# Designing a minibinder against a DUF5329 protein

The target is a DUF5329 domain-containing protein from Sphaerotilaceae.

Target sequence: MRPSLSPIFLAVAFSASLAVPMSAWADPLPPGAKAEVTALLGKLTASSCEFNRNGDWHSAAEAKSHLERKLSYLEDKNLVKTAEQFIERGASKSSMSGKPYLVRCGGAAPVESKTWLTRELAAVRAAGKGASAPSPSR

Starting binder: QPLPPPANHEDLQRMIRRFSPSMREMLAEMRARRKAGLPLPSDFSQFTPEELERILDVYIMEMLD

Predicted complex (target, then binder):
């Protein structure tokens, strides 16, 4: 539907096109959620687990790089506001096949990446609640 | 009517189903160039800005998979 066919609506549409990229979803990941995702990716690299994408196993470092590129895309498109959305939209399933990504650690059986990352996010949050109060002067 | 950018497999499939034949042909050319290690095409003048954005969304999602 094209409601702005009149000259007045064309002028409003011109103004609206200047504002459309500034929808409520234009902002990047909030700082708290960004910190959680950063900590989460650090847990992945510290774990030395492997990450399966589309049938291939990747090192933890490769997986972190890939997930950082996914995060950049989601932020650029305003598709992520929380660490949970990042896990769901960037780290859980192939966008091409819909099949789950997997994680395996230390010879254990693979688990879905969503399950593993969700558990690690809970650990990140628990550590933050019990952690010392950080101070920039320290 | 603008489509939201794709966030997952279902969004991606829905978007591609709405591509015109020329949009699909461009996506196929971009895929072939990537496989060959060539730069992306430089002329997108046949597409509206919205059409180009949708083509790039799909290409980027596939590249990041």
């Amino acid at each position: 539907m094209r409601p702005s066919l009149s000259p007045i609506f064309l002028a409003v549409a011109f103004s609206a096109s200047l504002a459309v990229p500034m929808s409520a979803w234009a902002d990047p990941l909030p700082p708290g959620a960004k910190a959680e995702v950063t900590a989460l990716l650090g847990k992945l690299t510290a774990s030395s687990c492997e990450f399966n994408r589309n049938g291939d196993w990747h090192s933890a470092a490769e997986a972190k790089s890939h997930l950082e590129r996914k995060l950049s895309y989601l932020e650029d498109k305003n598709l992520v506001k929380t660490a949970e959305q990042f896990i769901e939209r960037g780290a859980s399933k192939s966008s091409m096949s819909g099949k789950p990504y997997l994680v395996r650690c230390g010879g254990a059986a693979p688990v879905e990446s969503k399950t593993w990352l969700t558990r690690e996010l809970a650990a990140v949050r628990a550590a933050g609640k019990g952690a010392s109060a950080p101070s920039p002067s320290r | 009517q603008p489509l939201p950018p794709p966030a997952n497999h279902e969004d991606l499939q829905r978007m591609i189903r709405r591509f015109s034949p020329s949009m699909r042909e461009m996506l196929a050319e971009m895929r072939a160039r990537r496989k060959a290690g060539l730069p992306l095409p430089s002329d997108f003048s046949q597409f509206t800005p919205e059409e180009l954005e949708r083509i790039l969304d799909v290409y980027i999602m596939e590249m990041l998979d």

All structures here are predicted, and each mutation's effect comes from comparing those predictions, not from measurement.

## 1. Leu12Met

Leu12Met, in the binder's first helix, makes the modelled interaction stronger. Leucine rests against target Ser95, whereas methionine only grazes Ser95 and Met96, so the contacts do not explain the gain. This mutant becomes the template, the best design so far, on which further mutations are made.

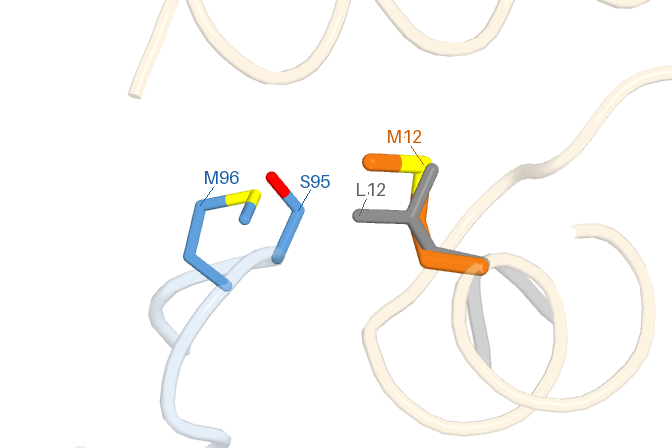
Leu12Met near target Ser95 and Met96 (blue), with the old side chain (gray) overlaid on the pose of the new one (orange). These views use one predicted model apiece and draw its polar contacts as dashes; the discussion ignores those that don't recur across predictions.

## 2. Ala7Tyr and Asp65Leu

With Ala7Tyr and Asp65Leu together, the modelled interaction gets weaker, and the template stays. Tyr7 touches target Leu79 and Arg89, as alanine did. At the binder's C-terminus, Leu65 reaches target Ser94 and Tyr101 through its backbone but loses the hydrogen bonds to Arg53, Asn54 and Ser95. Either mutation could be responsible.

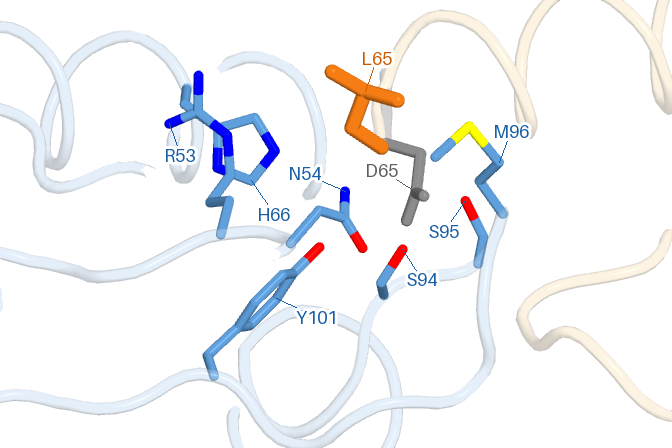
Asp65Leu among target Arg53, Asn54, Ser94, Ser95 and Tyr101.

## 3. His9Phe and Asp65Gly

Pairing His9Phe with Asp65Gly strengthens the modelled interaction. In the first helix, Phe9 gives up histidine's hydrogen bonds and lies along the target loop from Ser95 to Gly98. Gly65 uses its backbone to hydrogen-bond with target Ser95 and Tyr101, and binder Glu10 gains a salt bridge to target Lys93. Both mutations enter the template, although this comparison cannot separate their effects.

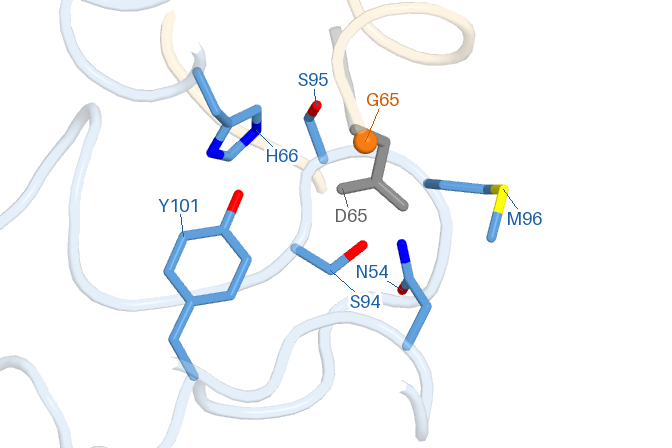
Asp65Gly beside target Asn54, Ser94, Ser95 and Tyr101.

## 4. Glu53Asn and Met61Lys

Glu53Asn and Met61Lys, both in the third helix, leave the modelled interaction far weaker and are discarded. In the template, Glu53 pairs with target Lys77, and Met61 lies against target Tyr73 and Ser95. The mutant cannot be placed reliably, so its contacts are unknown. A more positive helix may suit this lysine- and arginine-rich surface poorly.

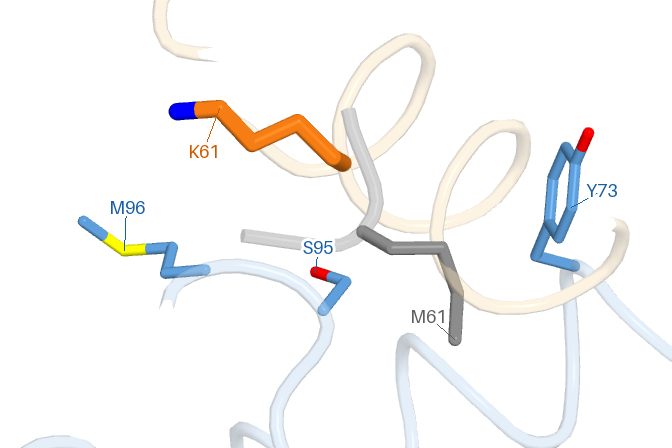
Met61Lys with target Tyr73, Ser95 and Met96.

## 5. Gly65Phe

The modelled interaction becomes much weaker with Gly65Phe, so glycine stays. Its backbone bonds to target Ser95 and Tyr101, while the mutant yields no dependable arrangement of the complex. A rigid aromatic ring probably fits badly in this polar site.

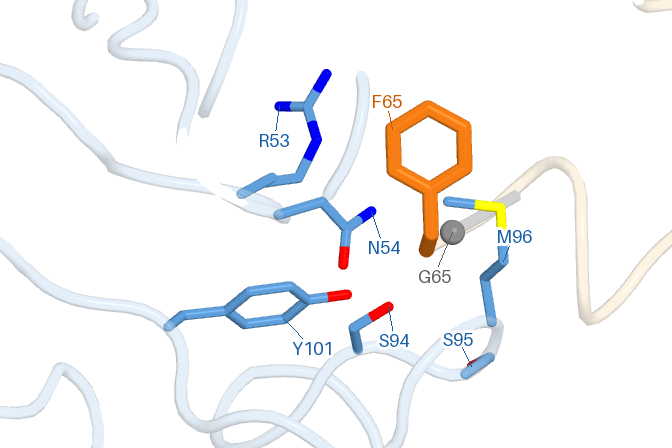
Gly65Phe with target Arg53, Asn54, Ser95 and Tyr101.

## 6. Leu64Phe

Leu64Phe, at the end of the third helix, weakens the modelled interaction and is not kept. Both side chains touch target Arg69, Lys70 and Tyr73, but neighboring binder Gly65 loses a hydrogen bond to target Ser95. The larger ring may nudge the terminus out of place.

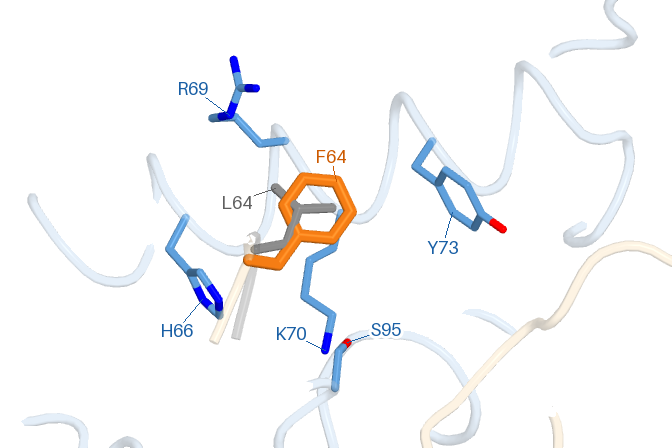
Leu64Phe against target His66, Arg69, Lys70 and Tyr73.

## 7. Met61Trp and Leu64Tyr

Combining Met61Trp and Leu64Tyr gives a far weaker modelled interaction, and the template stands. Trp61 keeps methionine's contacts and also reaches target Lys70 and Leu74, while Tyr64 loses touch with Lys70. The two bulky rings, a helical turn apart, may compete for space, or one alone may do the damage.

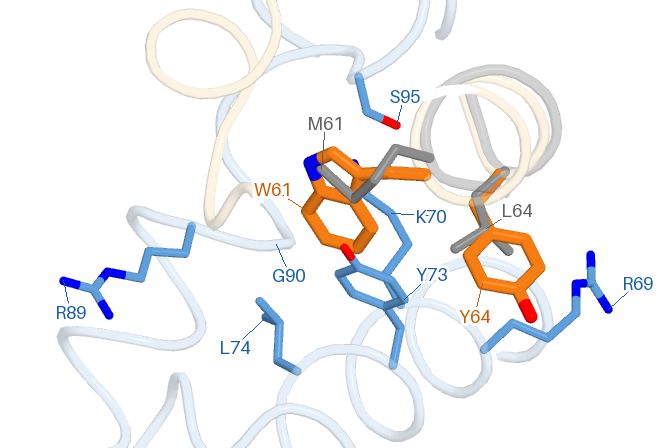
Met61Trp and Leu64Tyr near target Arg69, Lys70, Tyr73, Leu74 and Ser95.

## 8. Met61Ile

The modelled interaction gets stronger with Met61Ile, which joins the template. Like methionine, isoleucine sits against target Tyr73 and Ser95 and bonds to Ser95 through its backbone. Binder Glu62 now touches target Met96, while binder Glu53 and Arg54 lose, respectively, an attraction and a repulsion with target Lys77. A compact hydrophobic side chain may seat the helix better.

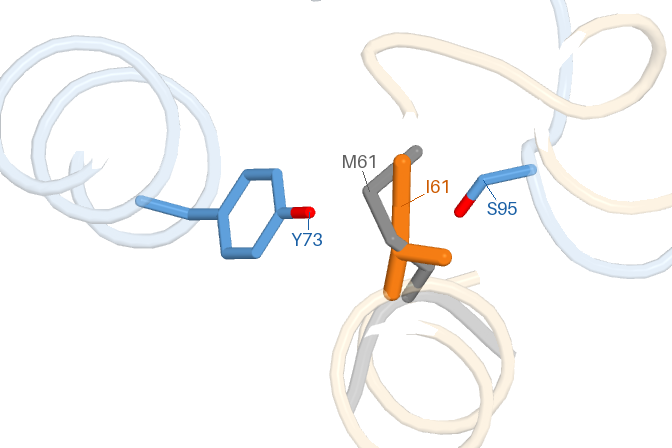
Met61Ile beside target Tyr73 and Ser95.

## 9. Pro6Met

Pro6Met, in the binder's N-terminal loop, sharply weakens the modelled interaction and is dropped. The backbone hydrogen bond to target Tyr73 survives, but binder Pro5 comes away from target Lys77. Proline restricts the backbone, so it probably holds this loop in shape.

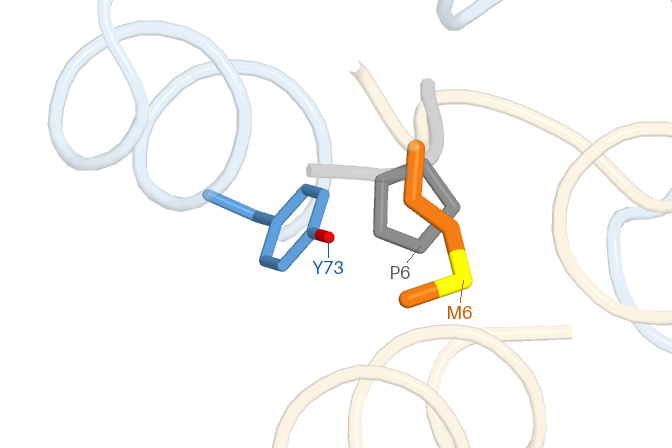
Pro6Met next to target Tyr73.

## 10. Pro6Val and Phe9Leu

A much weaker modelled interaction follows from Pro6Val with Phe9Leu, and neither is retained. Val6 still bonds to target Tyr73, but binder Pro5 and Ala7 lose contact with target Lys77 and Arg89, respectively. Of the target loop that phenylalanine covered, Leu9 touches only Gly98. This mutant alone cannot tell us which change matters.

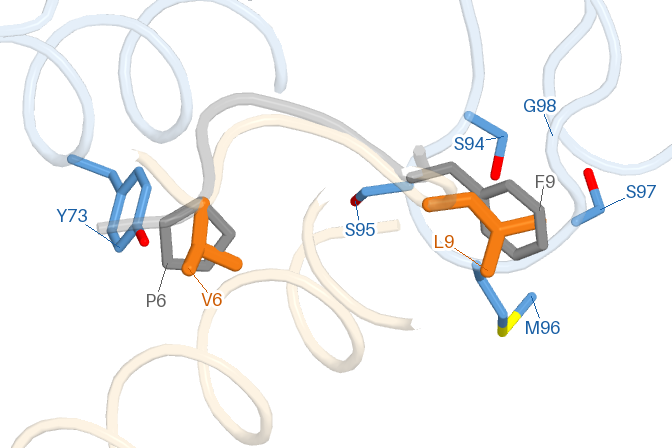
Pro6Val and Phe9Leu with target Tyr73 and the Ser94 to Gly98 loop.

## 11. Ile61Phe

Ile61Phe makes the modelled interaction weaker, so isoleucine remains. The ring preserves the contacts with target Tyr73 and Ser95, but binder Phe9 no longer reaches Ser95. Extra bulk here may disturb how the first helix meets the same target loop.

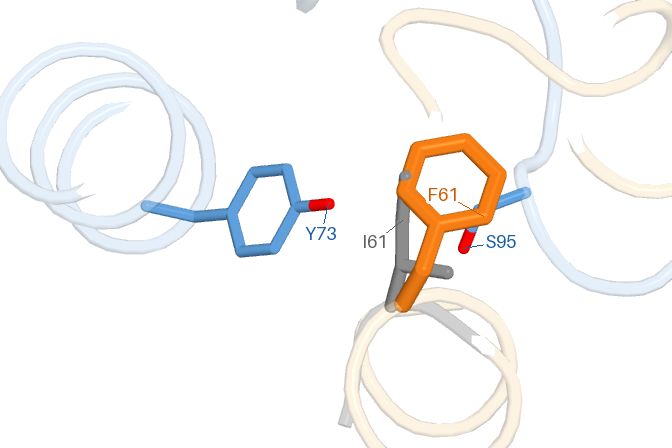
Ile61Phe beside target Tyr73 and Ser95.

## 12. Gly65Gln

Gly65Gln leaves the modelled interaction about the same, and the template keeps glycine. Glutamine retains the backbone hydrogen bonds to target Ser94, Ser95 and Tyr101, loses the one to Lys70, and adds side-chain bonds to Arg53 and Asn54. Binder Leu64 also parts from target Arg69, so gains and losses may cancel.

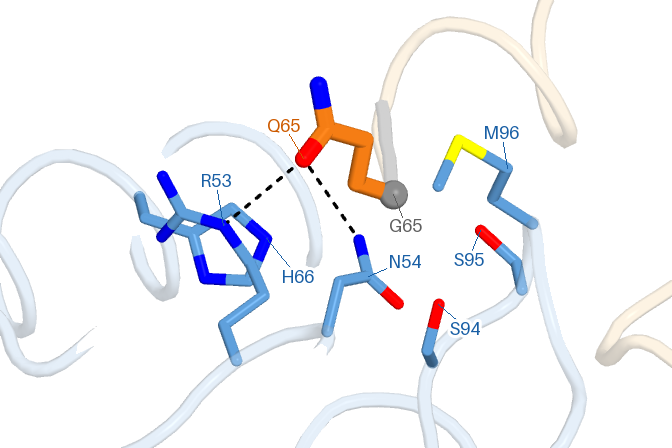
Gly65Gln among target Arg53, Asn54, Ser94, Ser95 and Met96.

## 13. Phe9Leu

With Phe9Leu alone, the modelled interaction is essentially unchanged, and the mutation is not adopted. Leucine again touches only target Gly98, so covering Ser95 through Ser97 appears dispensable. This points to Pro6Val as the main cause of the large loss in mutant 10.

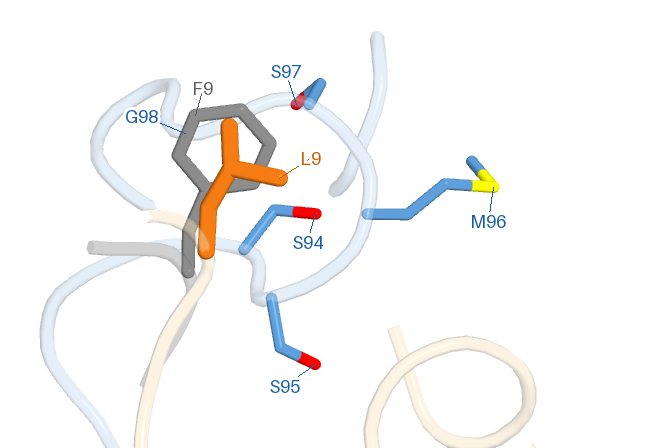
Phe9Leu along target Ser94 to Gly98.

## 14. Phe9Ile

The modelled interaction weakens with Phe9Ile, which is set aside. Isoleucine loses target Met96 but keeps Ser95, Ser97 and Gly98. Since leucine gives up more without penalty, contacts alone do not explain this. One possibility is that isoleucine's branch next to the backbone suits the first helix less well.

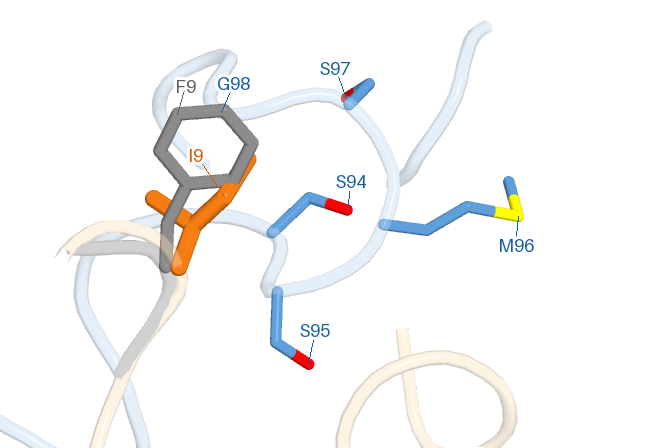
Phe9Ile along target Ser94 to Gly98, with the old binder overlaid on the new pose.

## 15. Pro6Gln and Met12Leu

Together, Pro6Gln and Met12Leu make the modelled interaction far weaker, and both are rejected. Gln6 trades the backbone bond to target Tyr73 for contacts with Leu79 and Arg89, and the binder shifts on the target. Leu12, like methionine, only brushes target Ser95. Losing proline probably matters, though reversing the favorable Leu12Met may contribute.

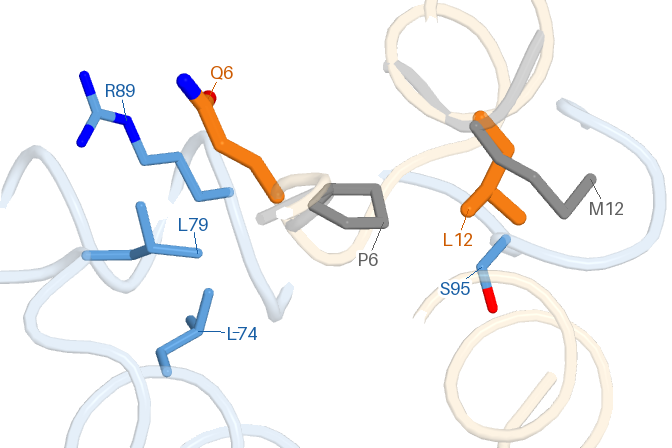
Pro6Gln and Met12Leu near target Leu79, Arg89 and Ser95, with the old binder overlaid on the new pose.

## 16. Glu53Trp

Glu53Trp yields a weaker modelled interaction and is not carried forward. Glutamate only skims target Lys77, and tryptophan finds no lasting partner at all. Binder Ala7 also loses target Arg89. A negative charge near the lysine may help even without a steady salt bridge.

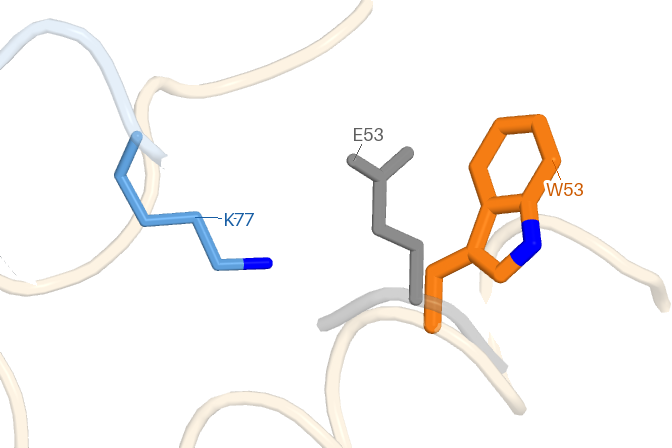
Glu53Trp with target Lys77.

## 17. Phe9Tyr

The modelled interaction holds about level with Phe9Tyr, so the template is unaltered. Both rings lie along target Ser95 to Gly98, and the added hydroxyl appears to gain nothing.

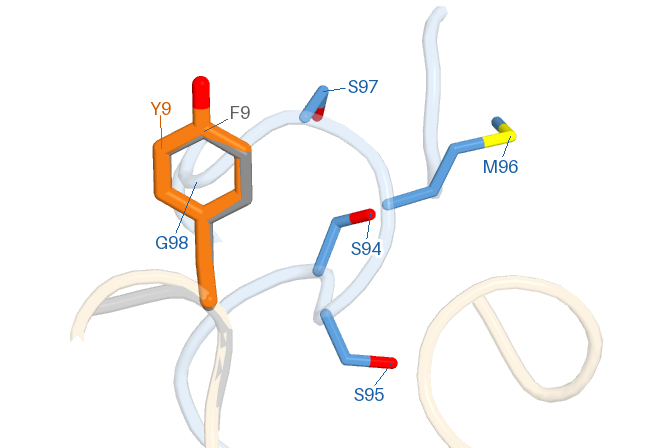
Phe9Tyr along target Ser94 to Gly98.

## 18. Gly65Asp

Restoring the starting residue with Gly65Asp greatly weakens the modelled interaction, and glycine stays. Aspartate's side chain takes over the bonds to target Ser94, Ser95 and Tyr101, the bond to Lys70 disappears, and binder Ile61 loses its hold on Ser95. The side-chain carboxylate may displace the chain's own terminus from this site, which glutamine does not do. This suggests that Asp65Gly contributed to the gain in mutant 3.

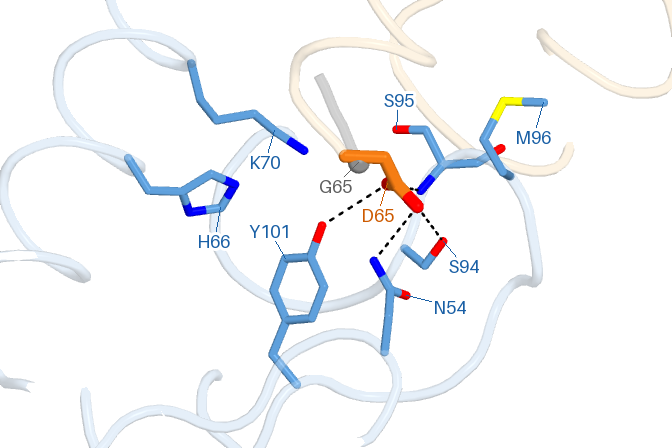
Gly65Asp among target Asn54, Lys70, Ser94, Ser95 and Tyr101.

## 19. Leu64Tyr

On its own, Leu64Tyr makes the modelled interaction much weaker, so leucine is kept. Tyrosine retains the backbone bond to target His66 and the contact with Arg69, but loses Lys70 and Tyr73. The ring probably cannot settle where leucine does, which could be enough to account for mutant 7.

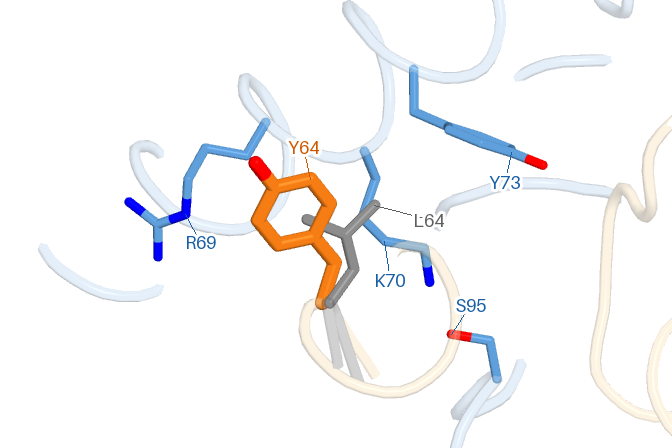
Leu64Tyr near target Arg69, Lys70 and Tyr73.

## What the target wants from a binder

The best design is mutant 8, which carries His9Phe, Leu12Met, Met61Ile and Asp65Gly. Its modelled interaction is far stronger than the starting binder's, and its interface is predicted with confidence.

Final binder: QPLPPPANFEDMQRMIRRFSPSMREMLAEMRARRKAGLPLPSDFSQFTPEELERILDVYIIEMLG

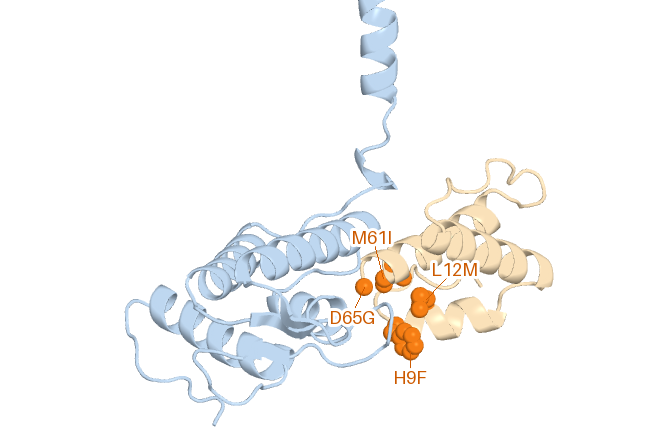
The final complex, with the target pale blue, the binder pale orange and the side chains changed from the start as orange spheres.

The predictions favor compact aliphatic side chains where the binder's third helix meets target Tyr73. Binder Ile60, Ile61 and Leu64 form this patch, and aromatic rings at 61 or 64 fare worse. At binder position 65, they favor glycine or glutamine, which let the terminal backbone bond to target Ser94, Ser95 and Tyr101. Aspartate and phenylalanine are strongly disfavored there.

Near the binder's N-terminus, they favor Pro6 over every replacement tried, and methionine over leucine at 12. Position 9, facing target Ser95 to Gly98, accepts phenylalanine, tyrosine or leucine, while isoleucine does less well.

Acidic binder residues complete the predicted interface, with Glu10 at target Lys93, and Asp57 and, more loosely, Glu53 at target Lys77. Overall, the predictions favor keeping these charges and avoiding both a looser N-terminal loop and aromatic bulk at the C-terminal end.